User: A loop arginine, flanked by a serine and a glutamine, marks this site on a lumazine-binding family protein from Burkholderiales. The binder is a nanobody, and both chains are numbered sequentially.

Target: MQSDHHASIEAIVDAYLSSVYSGDTTTLAQLFNVNAQVFGEIDGNAYHKPIAAYLNGVASRQSPQALGEPYRMRLLAVDQLGSIATATLHSPMLGFNYQLYLTLRRLEGKWSIVNKTFTNIGTE

Starting binder: QLQLVESGGGLVQAGGSLRLSCTASGSIYYAGWFRQGPGKEREFVAYILENGGSTYYADSVKGRFTISRDNAKNTLYLQMNSLKSEDTAVYYCAADRYGGGGLDVWGKGTRVTVSS

Co-folded model of the target and the binder:
Amino acid sequence: MQSDHHASIEAIVDAYLSSVYSGDTTTLAQLFNVNAQVFGEIDGNAYHKPIAAYLNGVASRQSPQALGEPYRMRLLAVDQLGSIATATLHSPMLGFNYQLYLTLRRLEGKWSIVNKTFTNIGTE
Amino acid sequence: QLQLVESGGGLVQAGGSLRLSCTASGSIYYAGWFRQGPGKEREFVAYILENGGSTYYADSVKGRFTISRDNAKNTLYLQMNSLKSEDTAVYYCAADRYGGGGLDVWGKGTRVTVSS
Repeated sequence: MQSDHHASIEAIVDAYLSSVYSGDTTTLAQLFNVNAQVFGEIDGNAYHKPIAAYLNGVASRQSPQALGEPYRMRLLAVDQLGSIATATLHSPMLGFNYQLYLTLRRLEGKWSIVNKTFTNIGTE
Repeated sequence: QLQLVESGGGLVQAGGSLRLSCTASGSIYYAGWFRQGPGKEREFVAYILENGGSTYYADSVKGRFTISRDNAKNTLYLQMNSLKSEDTAVYYCAADRYGGGGLDVWGKGTRVTVSS
């Protein structure tokens, strides 16, 4: 039971990474809580959107896969505390060298992403 | 906030050329051109990334269209050569303003009509 939580979290993160790579916003929407928020900061520019607006942005652009970019996304770390977790990801795409945190919560037996916080670690 | 204004559309004979411009009111990350023909869905035309200027094209325009950018002027260009009647569309520019990985800002479009 407890050992399955890391596997479930890793599966959600893998689905997140593959979905941003492919531009699959249907799958991506299913991974997030409806009230999730996305925060970021790049070059002094603040980013803050609720998940629905973030997903509209993802749907509006050609995906990294459609552009022929190699898949370079990686899960770096998971830190679980009972029914909450963080995941640290490296997600280079679209000319950005993204690094980000996902915050996850288990509710009614289901893990979901409740926050994404990202930055750009310089050029790829 | 950030605004994108397209220009350079018009009427042109098949085989001719046009150059579209898209001027942003501020800096942008990656950007591209889309088009919507009569009765059709909006489709991808070309992208240009900020870093290194890597470019991508829809198969229907490869070899005929060239996307470029001038970051000092916050301007995106689309050089369209060897125009065909199927290139008739409203052309939109779109950009990623804040680095979130989505096209957050769209222009109102500029019309291109290619006559036979």

How do they meet?

Expert: Every structure and outcome here is computed, not measured. That arginine, target Arg61, touches binder Tyr47, Gly101 and Leu103. Target Leu94 and Phe96 offer a hydrophobic patch, and target Lys49 a positive charge.

User: Call the best design so far the baseline. Is the effect of changing binder leucine 103 to alanine positive, negative or null?

Expert: Strongly negative for predicted affinity. Leu103 rests against target Arg61 while its backbone hydrogen-bonds to target Ser60. The candidate has no reliable pose, perhaps because a methyl group cannot replace that packing.

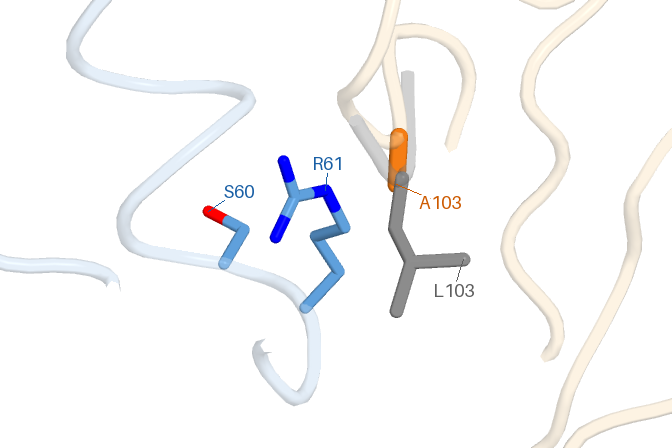
Leucine 103 to alanine beside target Ser60 and Arg61, with the old side chain gray, the new one orange and target residues blue. Only one of the repeated predictions is pictured each time, with dashes for its possible hydrogen bonds; the description keeps to bonds found in a majority of the models.

User: Is binder tyrosine 98 to serine expected to enhance or reduce affinity?

Expert: It is expected to enhance it greatly, and this candidate becomes the baseline. Both residues touch target Tyr47, so the contacts alone don't explain the gain. A small side chain may fit more easily beside that ring.

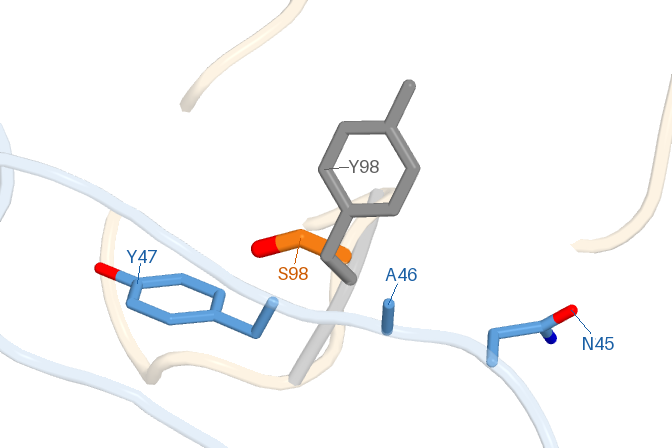
Binder tyrosine 98 to serine, near target Asn45, Ala46 and Tyr47.

User: Describe binding with three binder changes together: tyrosine 30 to histidine, tyrosine 47 to isoleucine and glycine 99 to isoleucine.

Expert: It is predicted to be far weaker. In the baseline, binder Tyr30 covers target Leu94 and Phe96, binder Tyr47 engages target Gln62 and Leu67, and the Gly99 backbone hydrogen-bonds to target Tyr98. The candidate cannot be placed confidently, and no single change can be blamed.

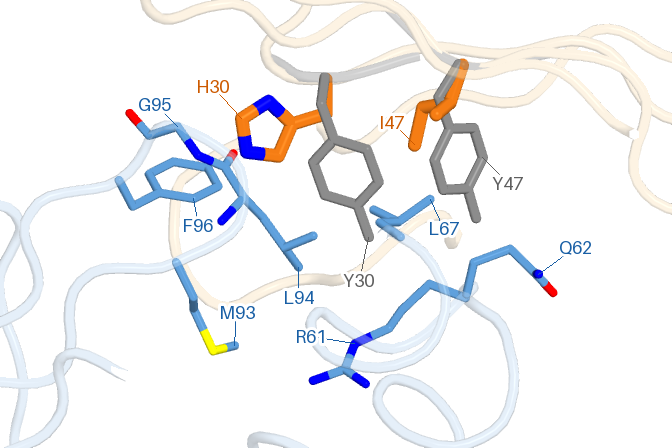
Tyrosine 47 to isoleucine and tyrosine 30 to histidine, overlaid on the baseline pose near target Gln62, Leu67, Leu94 and Phe96.

User: Where does binder tyrosine 29 to arginine land relative to the baseline?

Expert: Far below it in the predictions. Tyr29 lies against target Ile42 and Phe96 and hydrogen-bonds to target Asp43. Arginine makes a salt bridge with Asp43 and keeps Phe96, but loses Ile42. Binder Tyr30 also leaves Phe96, and backbone hydrogen bonds to target Tyr98 and Ser60 disappear from binder Gly101 and Leu103. The charge pair apparently cannot replace the ring's packing.

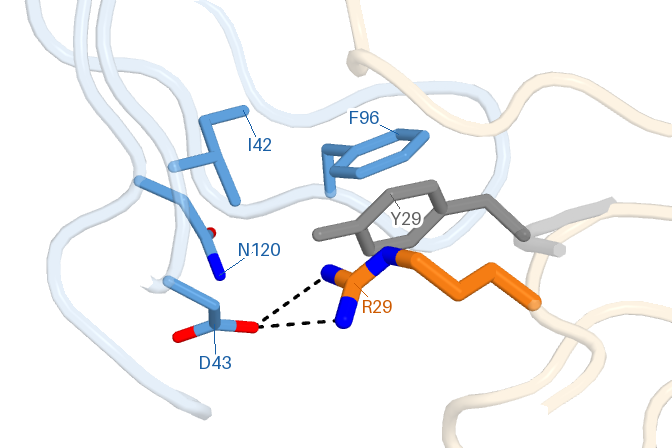
Tyrosine 29 to arginine, with target Ile42, Asp43 and Phe96.

User: Is the effect of binder tyrosine 30 to phenylalanine positive, negative or null?

Expert: About null, as modelled, so the baseline stays. Phenylalanine keeps the contacts with target Leu94 and Phe96 and also reaches target Arg61. The hydroxyl seems dispensable on this nonpolar patch.

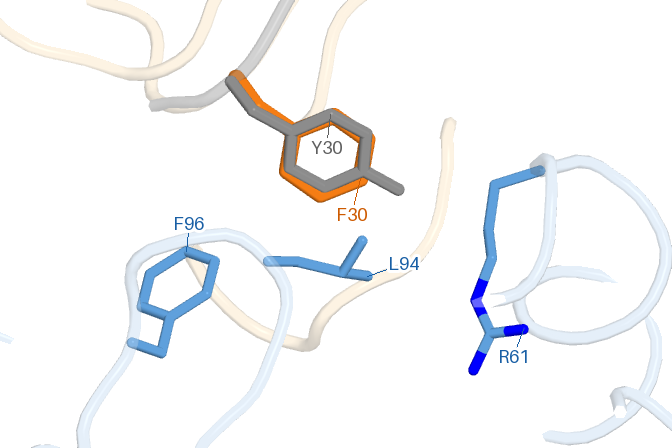
Tyrosine 30 to phenylalanine, with target Arg61, Leu94 and Phe96.

User: Should binder tyrosine 30 to alanine enhance or reduce affinity?

Expert: It is expected to reduce it. Alanine has no lasting contact with target Leu94 or Phe96, and hydrogen bonds vanish between binder Tyr47 and target Gln62, and between binder Gly101 and target Arg61. Removing so much bulk may loosen the neighbouring interface.

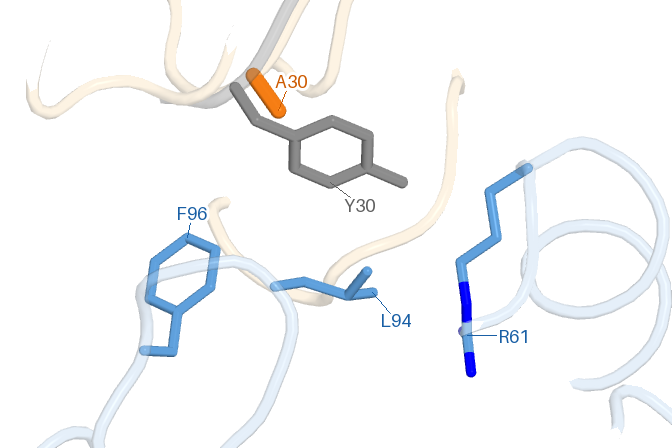
Tyrosine 30 to alanine, with target Arg61, Leu94 and Phe96.

User: Describe binding after changing binder tyrosine 47 to phenylalanine.

Expert: It is predicted to be much weaker than the baseline's. The tyrosine leans on target Gln62 and Leu67 and hydrogen-bonds to the Gln62 backbone. Phenylalanine lacks only the hydroxyl, yet yields no dependable pose, suggesting that this bond is an anchor.

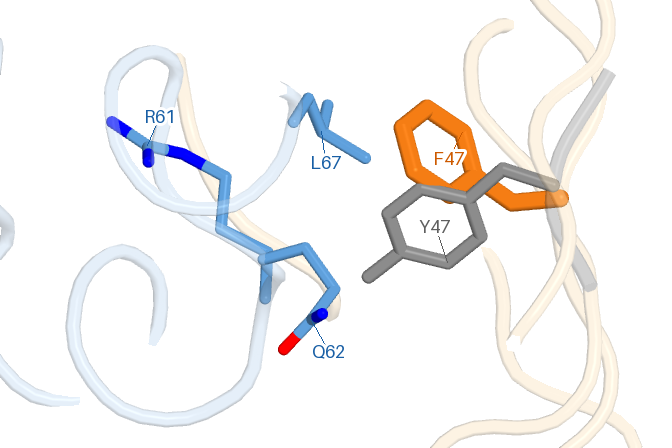
Tyrosine 47 to phenylalanine, with target Arg61, Gln62 and Leu67.

User: Where does binder leucine 103 to phenylalanine land?

Expert: Far below the baseline in predicted binding. Leucine fits against target Ser60 and Arg61, whereas the candidate's placement is uncertain. Since alanine also fares badly, size and shape probably matter beyond hydrophobicity.

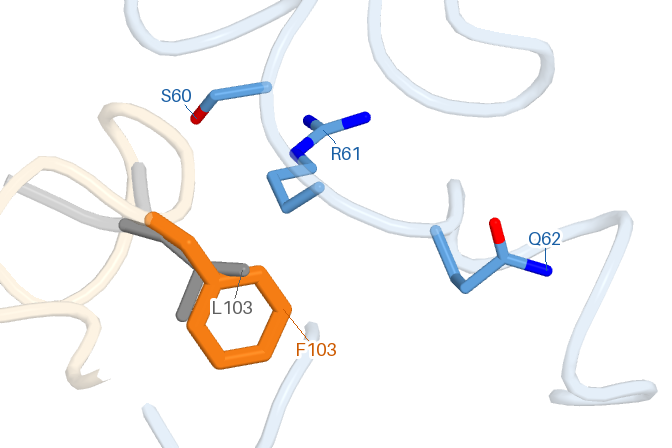
Leucine 103 to phenylalanine, overlaid on the baseline pose near target Ser60, Arg61 and Gln62.

User: Is binder tyrosine 30 to leucine positive, negative or null for affinity?

Expert: Positive in the prediction, and Leu30 joins the baseline. Unlike tyrosine, it does not steadily touch target Leu94 or Phe96. Meanwhile target Arg61 gains packing from binder Tyr47 and loses its hydrogen bond with binder Gly101. These contacts don't clearly explain the improvement.

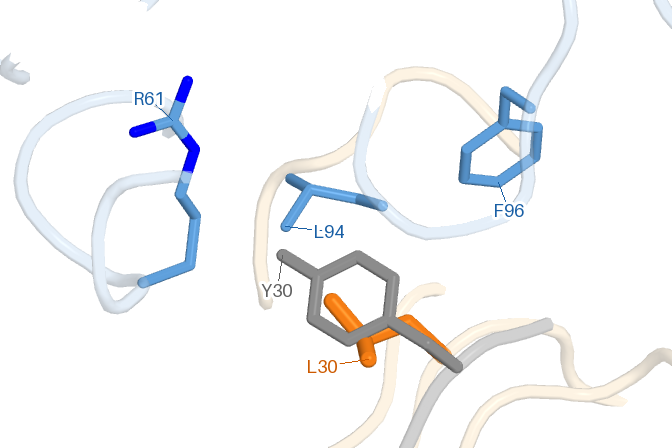
Tyrosine 30 to leucine, with target Arg61, Leu94 and Phe96.

User: Together, should binder leucine 49 to asparagine, glutamate 50 to arginine and leucine 103 to phenylalanine enhance or reduce affinity?

Expert: They are expected to reduce it sharply. In the baseline, Leu49 touches target Leu94, Glu50 has no steady partner, and Leu103 meets target Ser60 and Arg61. No convincing pose emerges for the candidate. Phe103 is damaging alone and could suffice, leaving the other effects unknown.

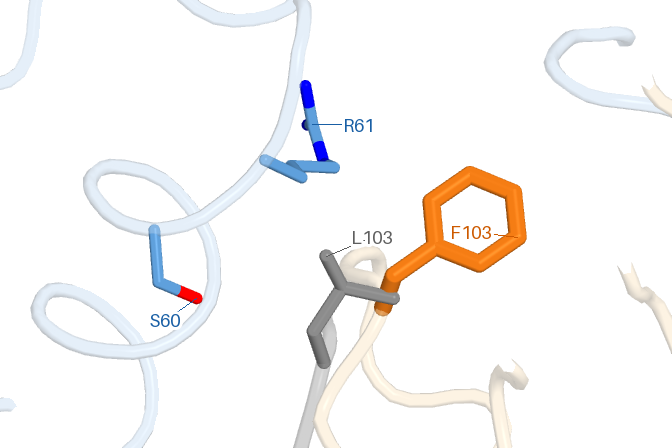
Leucine 103 to phenylalanine, with target Ser60 and Arg61.

User: Describe binding with binder tyrosine 47 to arginine.

Expert: It is computed to be far weaker than the baseline's. Tyrosine sits against target Arg61, Gln62 and Leu67 and bonds to the Gln62 backbone, while arginine gives no trustworthy pose. Losing the ring and bringing positive charge near Arg61 may both hurt.

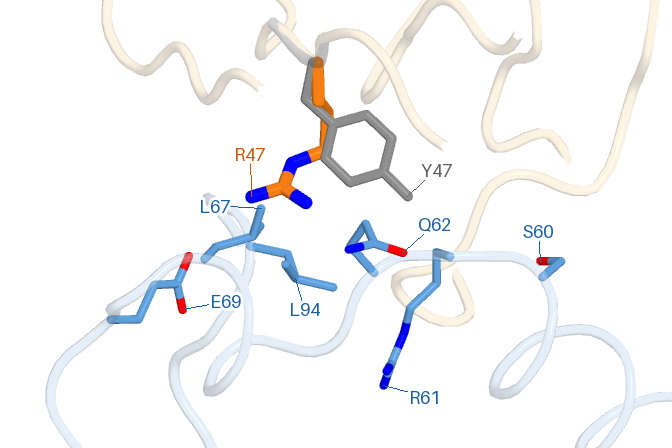
Tyrosine 47 to arginine, overlaid on the baseline pose near target Arg61, Gln62 and Leu67.

User: Where does binder tyrosine 47 to phenylalanine land now that Leu30 is present?

Expert: Again far below the baseline, by prediction. Without the hydroxyl that can bond to the target Gln62 backbone, the pose is once more uncertain. The ring alone seems insufficient in either background.

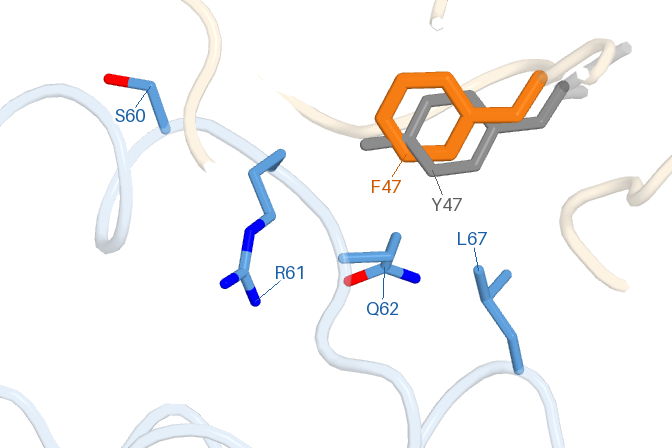
Tyrosine 47 to phenylalanine, with target Ser60, Arg61, Gln62 and Leu67.

User: Is the effect of binder serine 98 to valine positive, negative or null?

Expert: Negative for modelled affinity. Valine touches target Tyr47 just as serine does. With tyrosine also inferior here, the position plausibly prefers something small and polar.

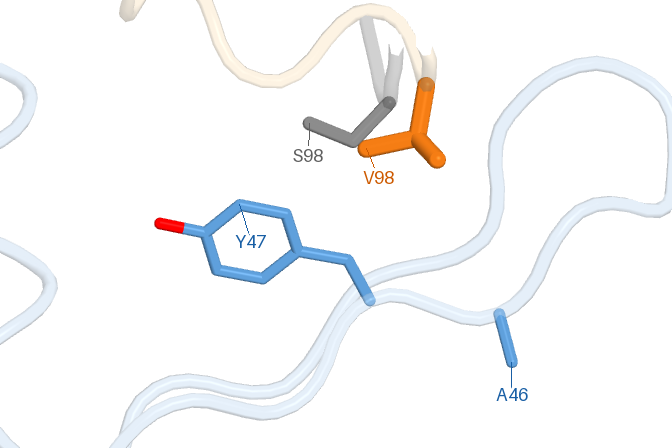
Serine 98 to valine, with target Ala46 and Tyr47.

User: Should binder glycine 100 to isoleucine enhance or reduce affinity?

Expert: A large reduction is expected. Isoleucine keeps the backbone hydrogen bond to target Tyr98 and adds packing against target Tyr47, Tyr54 and Phe118, while binder Gly101 regains its bond to target Arg61. However, binder Asp104 loses its salt bridge with target Lys49. The bulk may distort the glycine-rich loop at a cost exceeding the added contacts.

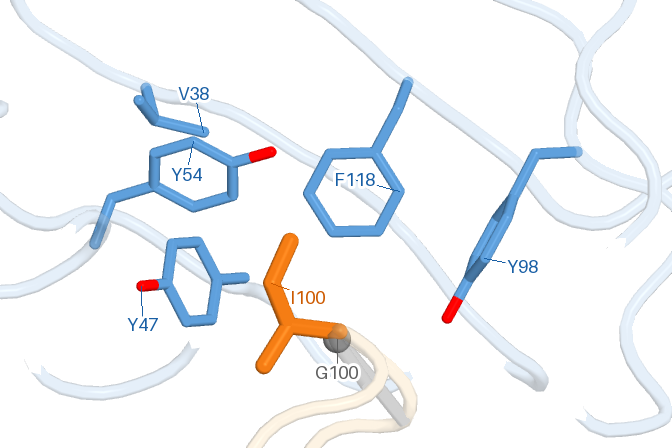
Glycine 100 to isoleucine, with target Tyr47, Tyr54, Tyr98 and Phe118.

User: Describe binding with binder aspartate 104 to tyrosine.

Expert: It is predicted to be much weaker. Aspartate pairs with target Lys49, a salt bridge that neutral tyrosine cannot form, which may be why the candidate lacks a well-defined pose.

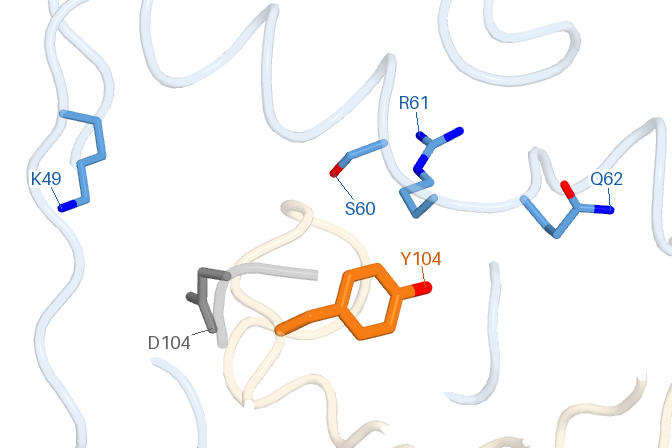
Aspartate 104 to tyrosine, with target Lys49, Ser60, Arg61 and Gln62.

User: Where does binder aspartate 104 to tryptophan land?

Expert: Far below the baseline, as computed. Another large ring replaces the partner of target Lys49, and again no reliable pose results. Lost charge, added bulk or both could be responsible.

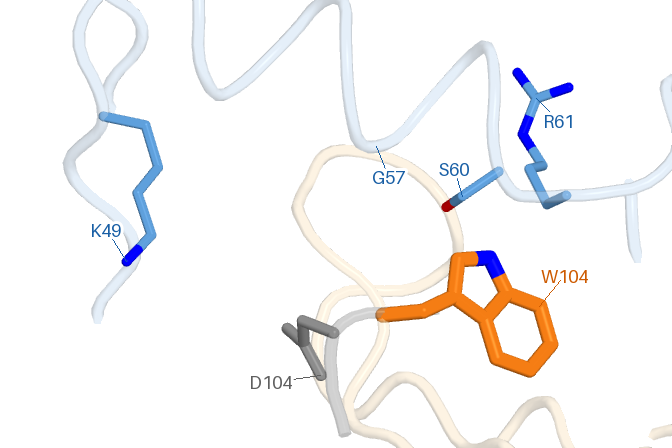
Aspartate 104 to tryptophan, with target Lys49, Gly57, Ser60 and Arg61.

User: Is the joint effect of binder isoleucine 28 to threonine, leucine 49 to asparagine and aspartate 104 to glutamate positive, negative or null?

Expert: Positive for predicted affinity, and all three enter the baseline. Neither residue at 28 makes steady target contact. Leu49 rests on target Leu94, whereas Asn49 only grazes it and target Gly95. Glu104 preserves the salt bridge with target Lys49. Elsewhere, binder Leu30 settles onto target Leu94 and Phe96, while binder Glu50 approaches target Asp43, a potentially repulsive pairing. No single change can take the credit.

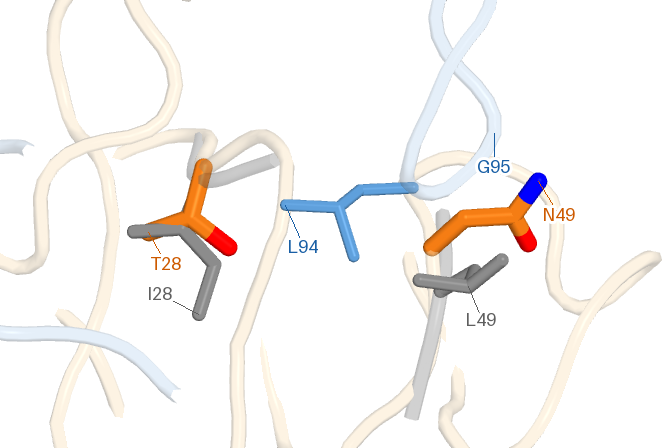
Leucine 49 to asparagine and isoleucine 28 to threonine, with target Leu94 and Gly95.

User: Which design is best overall?

Expert: That candidate, which differs from the start by Thr28, Leu30, Asn49, Ser98 and Glu104. It is predicted to bind far better, with a confidently modelled interface.

Final binder: QLQLVESGGGLVQAGGSLRLSCTASGSTYLAGWFRQGPGKEREFVAYINENGGSTYYADSVKGRFTISRDNAKNTLYLQMNSLKSEDTAVYYCAADRSGGGGLEVWGKGTRVTVSS

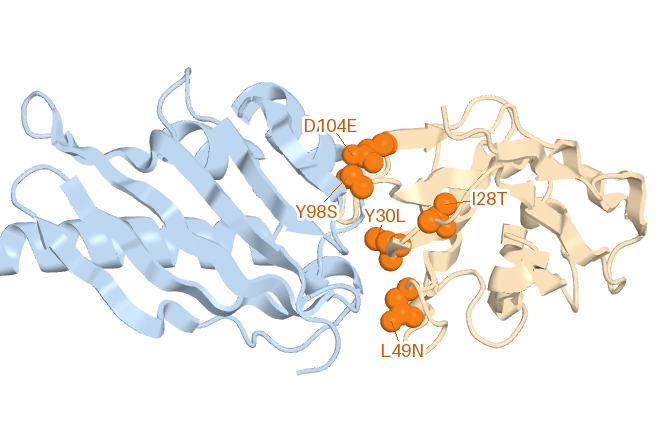
The final complex, with the target pale blue, the binder pale orange and side chains that differ from the start as orange spheres.

User: What does this target want from a binder?

Expert: The predictions favor tyrosine at binder position 47, hydrogen-bonded to the target Gln62 backbone, and tyrosine at 29, spanning target Ile42, Asp43 and Phe96. They favor leucine at 103 against target Arg61, and an acidic residue at 104 facing target Lys49. At binder position 30, near target Leu94 and Phe96, leucine does better than tyrosine or phenylalanine. Serine suits 98, followed by glycines whose backbones bond to target Tyr98.

On the binder, they disfavor alanine at 30 or 103, arginine at 29 or 47, phenylalanine at 47, aromatic rings at 103 or 104, and extra bulk at 98 or 100, even where it adds contacts.